Substitutions in a minibinder against a Limnothrix acetyltransferase

The target is an acetyltransferase from Limnothrix, or possibly one domain of it: MTIDDLAPVFHLGEQLFQNELYPTLYRTWDEWEVTGLYNTDPEYCLIAEVEGEFAGFVLGTVIEKQVTYGYINWLGVDHRFQRRGVADSLVDRFVERTIHQGARSLFIDTDPANEPAVKFFTRKGFDNVRRHVYMSLDLGQHPYFGRLIDYEQDQVERAARKHRRRAKG

The starting design was a 67-residue minibinder: MRRRRSRRRKRRLMRFFDELKQVAKRQPGINKEEFEEIVDEREEIGEDGSEDQLIRLILELFRLLIR

Structure prediction before any mutation:
Amino acid sequence: MTIDDLAPVFHLGEQLFQNELYPTLYRTWDEWEVTGLYNTDPEYCLIAEVEGEFAGFVLGTVIEKQVTYGYINWLGVDHRFQRRGVADSLVDRFVERTIHQGARSLFIDTDPANEPAVKFFTRKGFDNVRRHVYMSLDLGQHPYFGRLIDYEQDQVERAARKHRRRAKG
Amino acid sequence: MRRRRSRRRKRRLMRFFDELKQVAKRQPGINKEEFEEIVDEREEIGEDGSEDQLIRLILELFRLLIR
Repeated sequence: MTIDDLAPVFHLGEQLFQNELYPTLYRTWDEWEVTGLYNTDPEYCLIAEVEGEFAGFVLGTVIEKQVTYGYINWLGVDHRFQRRGVADSLVDRFVERTIHQGARSLFIDTDPANEPAVKFFTRKGFDNVRRHVYMSLDLGQHPYFGRLIDYEQDQVERAARKHRRRAKG
Repeated sequence: MRRRRSRRRKRRLMRFFDELKQVAKRQPGINKEEFEEIVDEREEIGEDGSEDQLIRLILELFRLLIR
């Protein structure tokens, strides 16, 4: 994947992940997902072509802590090229590169209702399934948020009173 | 205080902007006024710009490319 591939990859992801925001999303597909992952780990951002046409991509990273592991953030295949082994090839290449980096584990996360993805990754050998509780706190309903908004509105009103002395103020 | 990791990320962001700039120069339909404004702002902040400023400029430039 090169710098010239970023725009095609972004546009394909817009088609594939448009409704990933709710209820299952831990990540939202946006411009930073593509530019940020490419800037961080371009070696783990891959494209696939079929007969010279852009057909799919994988975006991921390798995390080097006490134990090195890979992570697939996004995997997408153009619907025109589905069921032709494009996703298989992308994942196989990603696995090879993460092994070369010294990774001993490779992770993905997906919605359990996404049965095609679950079946695909199970077939690729992702057999250590862990279930996590994903919990959120709506900070917009937290009492501190209300106090902060009240404080900020008060500062705006004080600034507005300060400027009313002007001809148009 | 600035950290050593922050300086490395800034250098990568500056190089990434330069790569995107070259792509944008090659694109025939790009809005030249907006492109020049982004490039001028990038030059104005220089090497002392924050990571957030660099990221914002990268995203603005990429948004021109994908229109």

All structures and binding effects described here were computed, and none was measured.

1. The first variant carried R4P, near the beginning of the binder's first helix, where R4 made no consistent contact with the target. Predicted affinity was essentially unchanged, and the starting design remained the parent. P4 made no contact either. Proline usually disrupts a helix, but it is often accommodated in the first turn, which probably explains why it cost so little here.

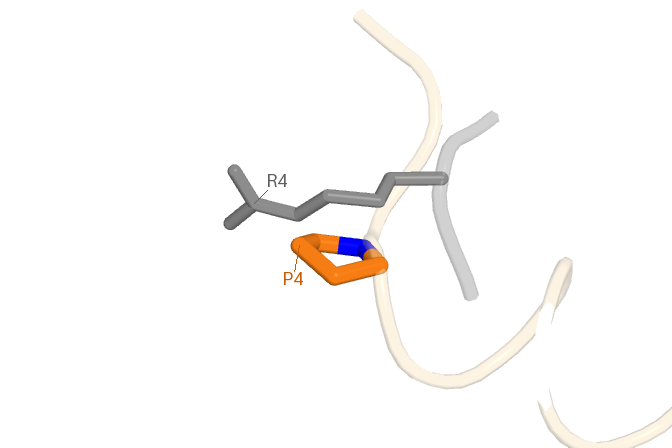
The binder's R4P, with no target residue near enough to draw; in the close-ups the old side chain is gray, the new one orange and target residues blue. Each close-up shows one of several predicted models, with close polar atoms joined by dashes; the discussion ignores those that don't recur across predictions.

2. D48R reversed the charge of a binder loop residue that had no lasting contact with the target. The substitution was predicted to be tolerated but brought no advantage, so it was not kept. R48 also stayed clear of the target. Elsewhere, the binder's R12 lost its hydrogen bond to the backbone of target N39, with no evident cost. The loop charge seemed to matter little, as one would expect away from the interface.

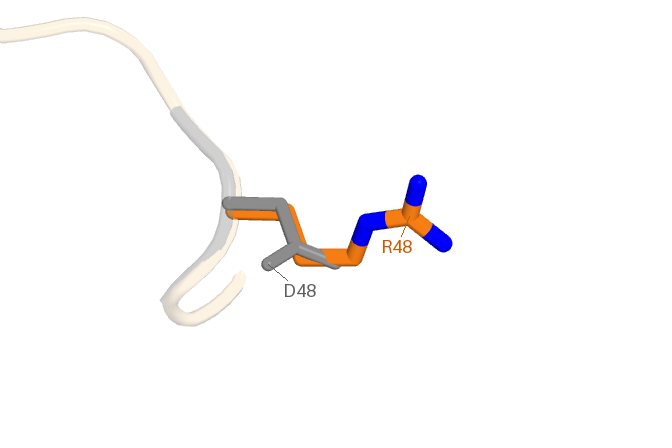
The binder's D48R, with no target residue close enough to be shown.

3. E19G+F62I altered both of the binder's contacting helices. E19, in the first helix, lay against target I3, while F62, in the third, rested on target L6, A7, F10, E31 and T35. Predicted affinity fell steeply, and the parent was retained. The variant could not be placed reliably on the target, so there were no new contacts to read. Isoleucine is shorter than phenylalanine and branches near the backbone, so it may have left this largely nonpolar patch poorly covered. Glycine also tends to destabilize a helix, however, and the two effects could not be separated.

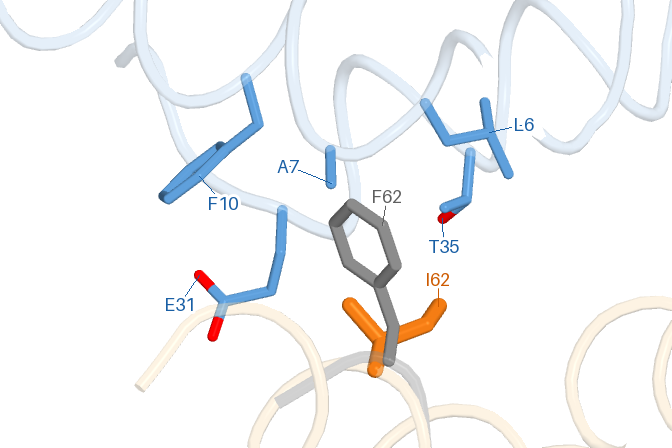
The binder's F62I, with target L6, A7, F10, E31 and T35.

4. Next came R26K+I66Y. In the parent, R26 of the first helix formed a salt bridge with target D4. I66, at the end of the third helix, packed against target A7, F10 and E31, and its backbone hydrogen-bonded to target H11. The variant scored far below the parent and was dropped. Its binding mode was too uncertain to interpret. Lysine keeps the charge of arginine with less reach, and tyrosine puts a large ring with a polar tip in place of a compact aliphatic group. A weakened salt bridge, crowding near target A7 and F10, or both could have been responsible.

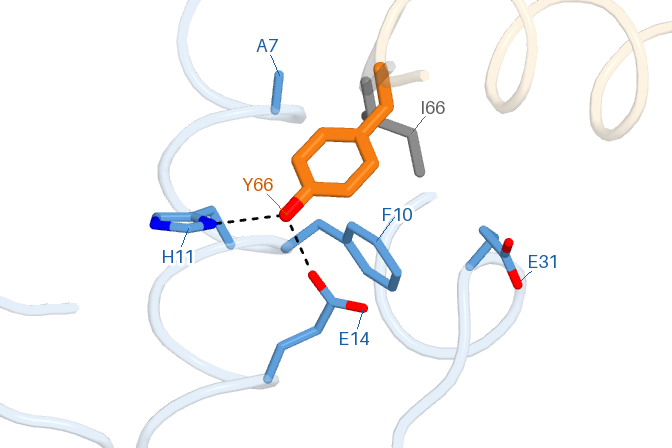
The binder's I66Y, with target A7, F10, H11, E14 and E31.

5. R63Q+I66P changed two residues toward the binder's C terminus. R63 both leaned on target E31 and formed a salt bridge with it, and I66 sat against target A7, F10 and E31 with its backbone bonded to target H11. The pair was predicted to be severely damaging and was not carried forward. No dependable model of the complex emerged. Glutamine cannot form a salt bridge, and proline, lacking an amide hydrogen, may have distorted the helical turn that presented the backbone to target H11. Neither substitution could be blamed individually.

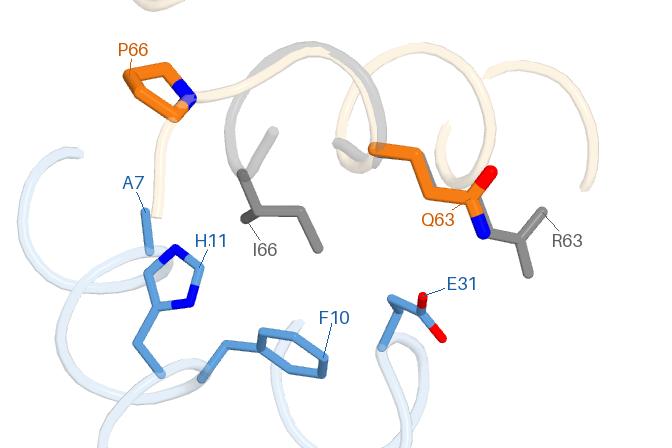
The binder's R63Q+I66P, superimposed on the parent's pose, with target A7, F10, H11 and E31.

6. G49A+L65I involved a loop glycine and a leucine of the third helix, neither of which was in regular contact with the target. Predicted affinity increased, and this variant became the parent. A49 remained away from the target, and I65 only grazed target A7, so the contacts did little to explain the gain. Alanine might have stiffened the loop, or isoleucine might have adjusted the packing beside the binder's F62 and I66, but neither was tested alone.

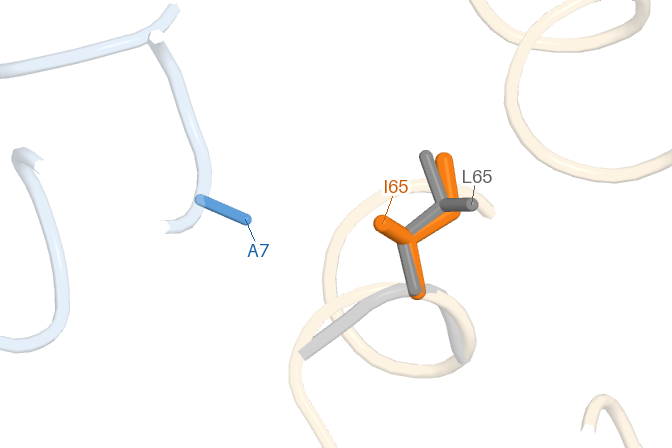
The binder's L65I, with target A7.

7. F16K put a charged side chain in the middle of the binder's first helix, where F16 had spread across target I3, L6, T35, Y38 and N39. Predicted affinity decreased sharply, and the parent stayed as it was. The variant had no well-defined position on the target. Because this was a single substitution, the loss belonged to position 16. The likely reason was that lysine gave up the broad nonpolar face of the ring and brought a charge into a patch with no acidic residue to pair with it.

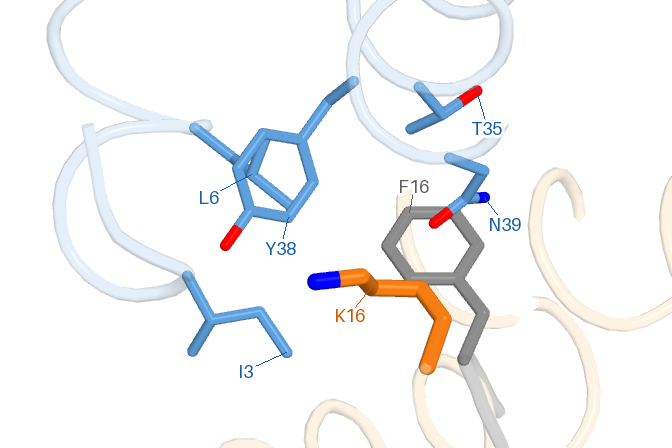
The binder's F16K, with target I3, L6, T35, Y38 and N39.

8. R12Y changed the residue one helical turn earlier. In the current parent, R12 packed against target N39, although it no longer showed the hydrogen bonds to the target's N39 and T40 backbone seen in the starting design. The substitution was computed to be unfavorable and was set aside. Y12 made only glancing contact with target N39. A rigid ring was probably less able than a long, flexible side chain to settle along this polar edge of the site.

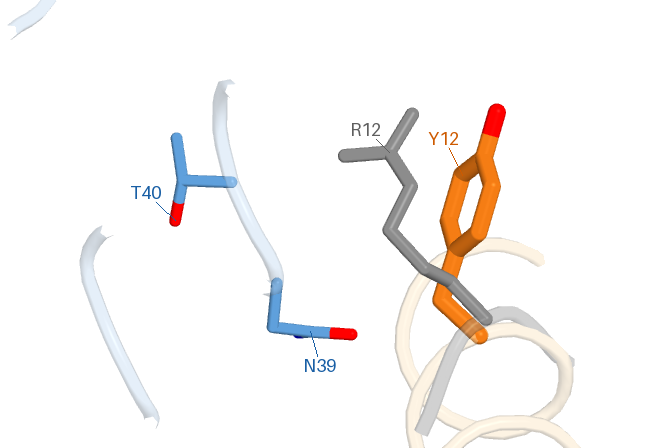
The binder's R12Y, with target N39 and T40.

9. R12A+R26K replaced arginines at opposite ends of the first helix's contact strip, R12 against target N39 and R26 paired with target D4. This variant scored below the parent, which was kept. A12 hardly reached target N39, and K26 had no stable contact with the target, so the salt bridge was gone despite the conserved charge. Either loss could have accounted for the drop. The binder still docked with K26 present, which suggested, without proving it, that I66Y had contributed to the larger drop in variant 4.

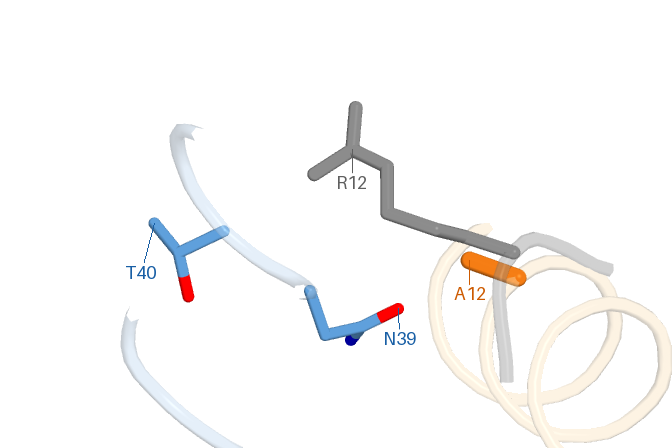
The binder's R12A, with target N39 and T40.

10. R12H+F16R changed two neighbors on the same face of the first helix. R12 lay along target N39, and F16 covered target I3, L6, T35, Y38 and N39. Predicted affinity fell, and neither substitution was retained. H12 just brushed target N39. R16 kept contact with target Y38 and N39 but not with I3, L6 or T35, while the binder's I58 gained a contact with target T35. Arginine, with its flat guanidinium group, may have lain against target Y38 more comfortably than lysine could in variant 7, yet it still placed a charge beside a nonpolar patch. How much of the loss came from H12 remained unclear.

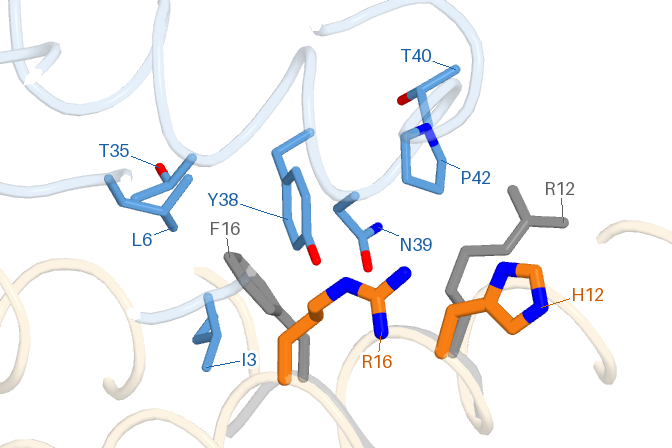
The binder's R12H+F16R, with target I3, L6, T35, Y38, N39, T40 and P42.

11. F62M exchanged the third-helix ring that rested on target L6, A7, F10, E31 and T35 for a flexible nonpolar chain. It was computed to be strongly unfavorable, and the parent was unchanged. No trustworthy docked arrangement was found. Unlike variant 3, this one isolated position 62, and it indicated that hydrophobicity alone was not enough there. Both results fitted the idea that this patch needed the size and flat, rigid shape of phenylalanine.

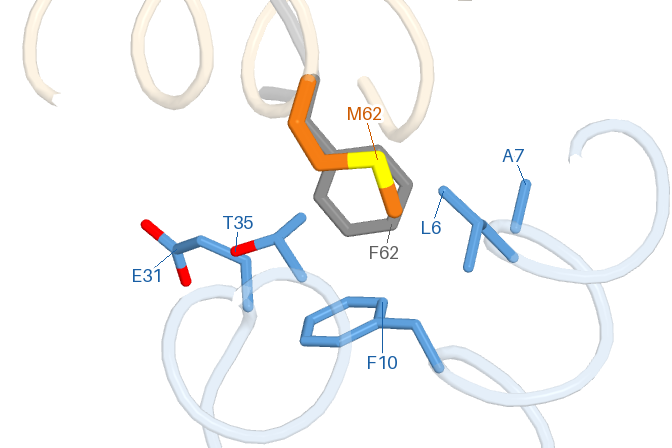
The binder's F62M, with target L6, A7, F10, E31 and T35.

12. R12K+K21A combined two substitutions in the first helix, where R12 packed against target N39 and K21 did not engage the target. Predicted affinity rose, and the variant took over as the parent. K12 kept the packing on target N39 and also hydrogen-bonded to the backbone of target N39 and T40, restoring the bonds that arginine had made in the starting design. These residues lie around the end of a target helix, where free carbonyl groups can welcome a positively charged donor. That offered a plausible explanation, but A21, though it touched nothing on the target, could have helped by stabilizing the binder's helix.

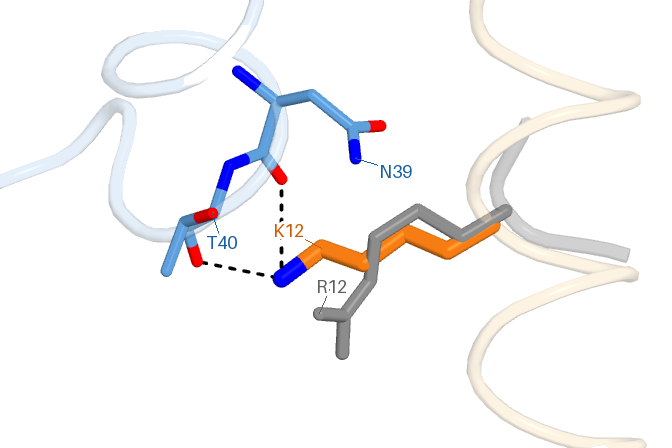
The binder's R12K, with target N39 and T40.

13. E19K reversed the charge of a first-helix residue that, in this parent, only skimmed target I3. The variant scored about level with the parent and was not adopted. K19 touched target I3 just as lightly. The contact probably came from the aliphatic stem that glutamate and lysine share, leaving the sign of the charge unimportant.

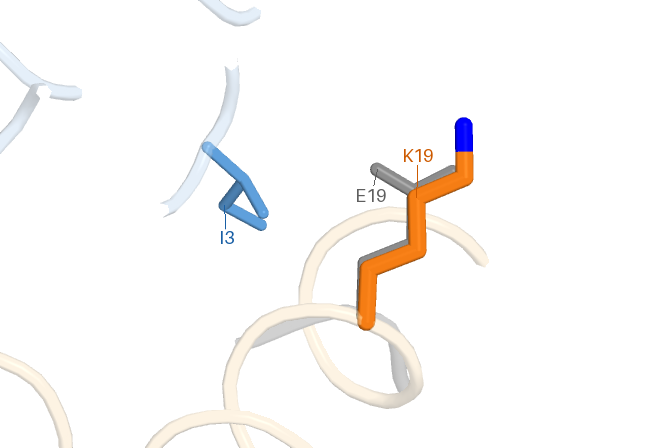
The binder's E19K, with target I3.

14. L20F+I55Y introduced an aromatic ring into each contacting helix. L20, in the first, packed against target I3, and I55, in the third, against target W32. Predicted affinity decreased greatly, and the parent was kept. Yet the modelled contacts became more extensive. F20 reached target I3, L6 and T35, while Y55 lay against target W32 and T35 and hydrogen-bonded to target T35 and the backbone of target G36. The binder's L59 also picked up target T35, and its F62 picked up target V34. These contacts did not explain the outcome. The larger side chains might have strained the binder's fold or its seating on the target, but that was conjecture, and neither was tried separately.

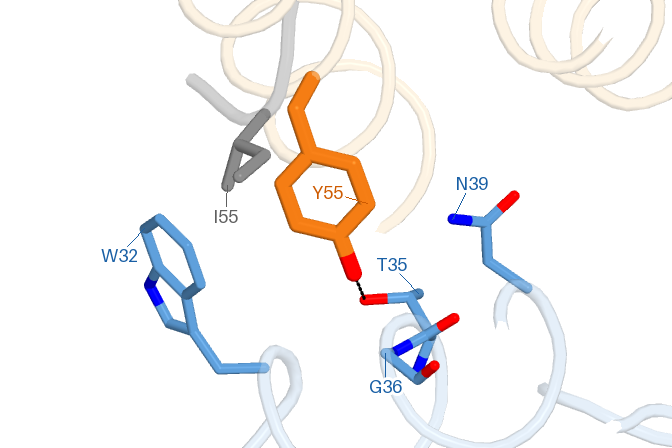
The binder's I55Y, with target W32, T35, G36 and N39.

15. F16L put a smaller, aliphatic side chain where the binder's F16 had contacted target I3, L6, T35, Y38 and N39. The substitution was predicted to be advantageous, and this variant became the new parent. L16 packed against target T35, Y38 and N39 and no longer reached I3 or L6, so the gain came with a smaller footprint. Leucine favors helices and may have fitted the space with less strain. Together with the lysine and arginine variants, this suggested that position 16 needed a nonpolar side chain but not an aromatic one.

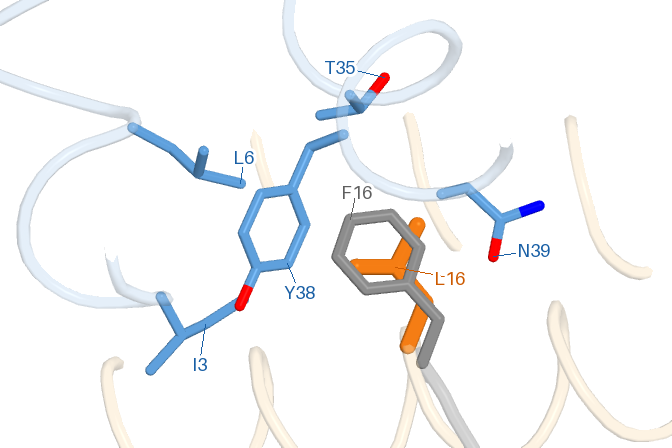
The binder's F16L, with target I3, L6, T35, Y38 and N39.

16. K12Y replaced the binder lysine that packed against target N39 and hydrogen-bonded to the backbone of target N39 and T40. The variant scored below the parent and was discarded. Y12 made neither hydrogen bond and scarcely met target N39, and the binder's I66 lost its packing against target E31. Tyrosine had now lowered predicted affinity in place of both arginine and lysine, supporting the inference that this edge of the target preferred a flexible, positively charged donor.

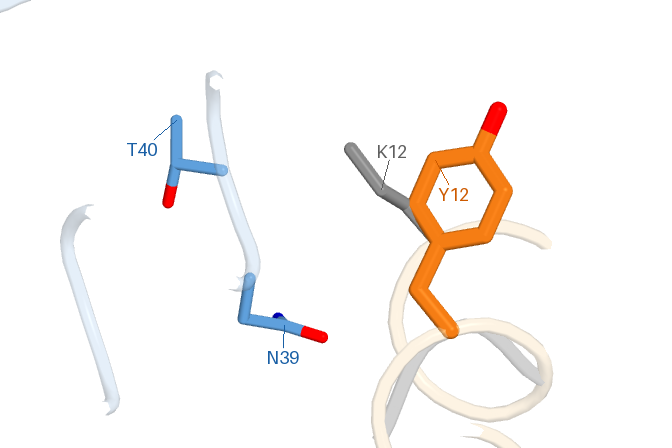
The binder's K12Y, with target N39 and T40.

The best design was variant 15, which carried R12K+F16L+K21A+G49A+L65I. It scored far above the starting design, and its interface was predicted with confidence.

Its sequence was: MRRRRSRRRKRKLMRLFDELAQVAKRQPGINKEEFEEIVDEREEIGEDASEDQLIRLILELFRLIIR

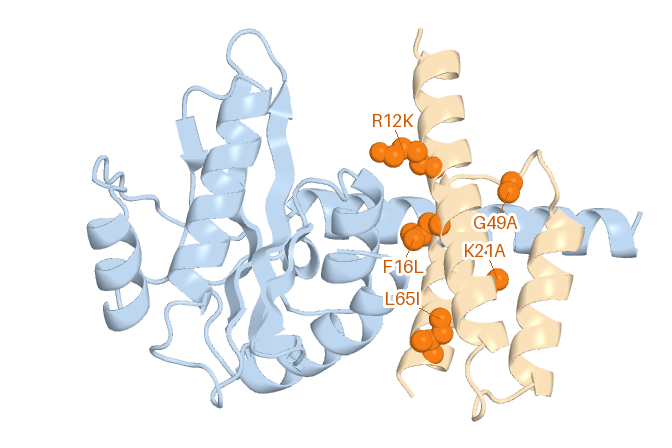
The whole final complex, with the target pale blue, the binder pale orange and the side chains that differ from the starting design as orange spheres.

Overall, the predictions favored a binder that covered the target's nonpolar helical surface with its first and third helices and placed positive charges around the rim. The clearest requirements were phenylalanine at binder position 62, over target L6, A7, F10, E31 and T35, and a nonpolar residue at position 16, where leucine did best against target T35, Y38 and N39. Position 12 favored a long, basic side chain, with lysine bonding to the target's N39 and T40 backbone in the best design.

The rest of the modelled interface came from the binder's L20 and V23 on target I3, I55 and L59 on target W32, and I66 on target A7 and F10 and hydrogen-bonded to H11, with salt bridges from the binder's R26 to target D4 and from its R63 to target E31. These positions were changed only in pairs or not at all, so keeping them aliphatic or arginine, as they stood, was the cautious reading. Binder position 19 accepted either charge, and positions 4 and 48 tolerated the changes tried.

The predictions disfavored a positive charge at binder position 16, tyrosine at 12 and a replacement for the ring at 62. Variants with tyrosine or proline at 66, lysine at 26, or aromatic rings at both 20 and 55 also scored poorly. A good fit appeared to count for more than a larger set of contacts.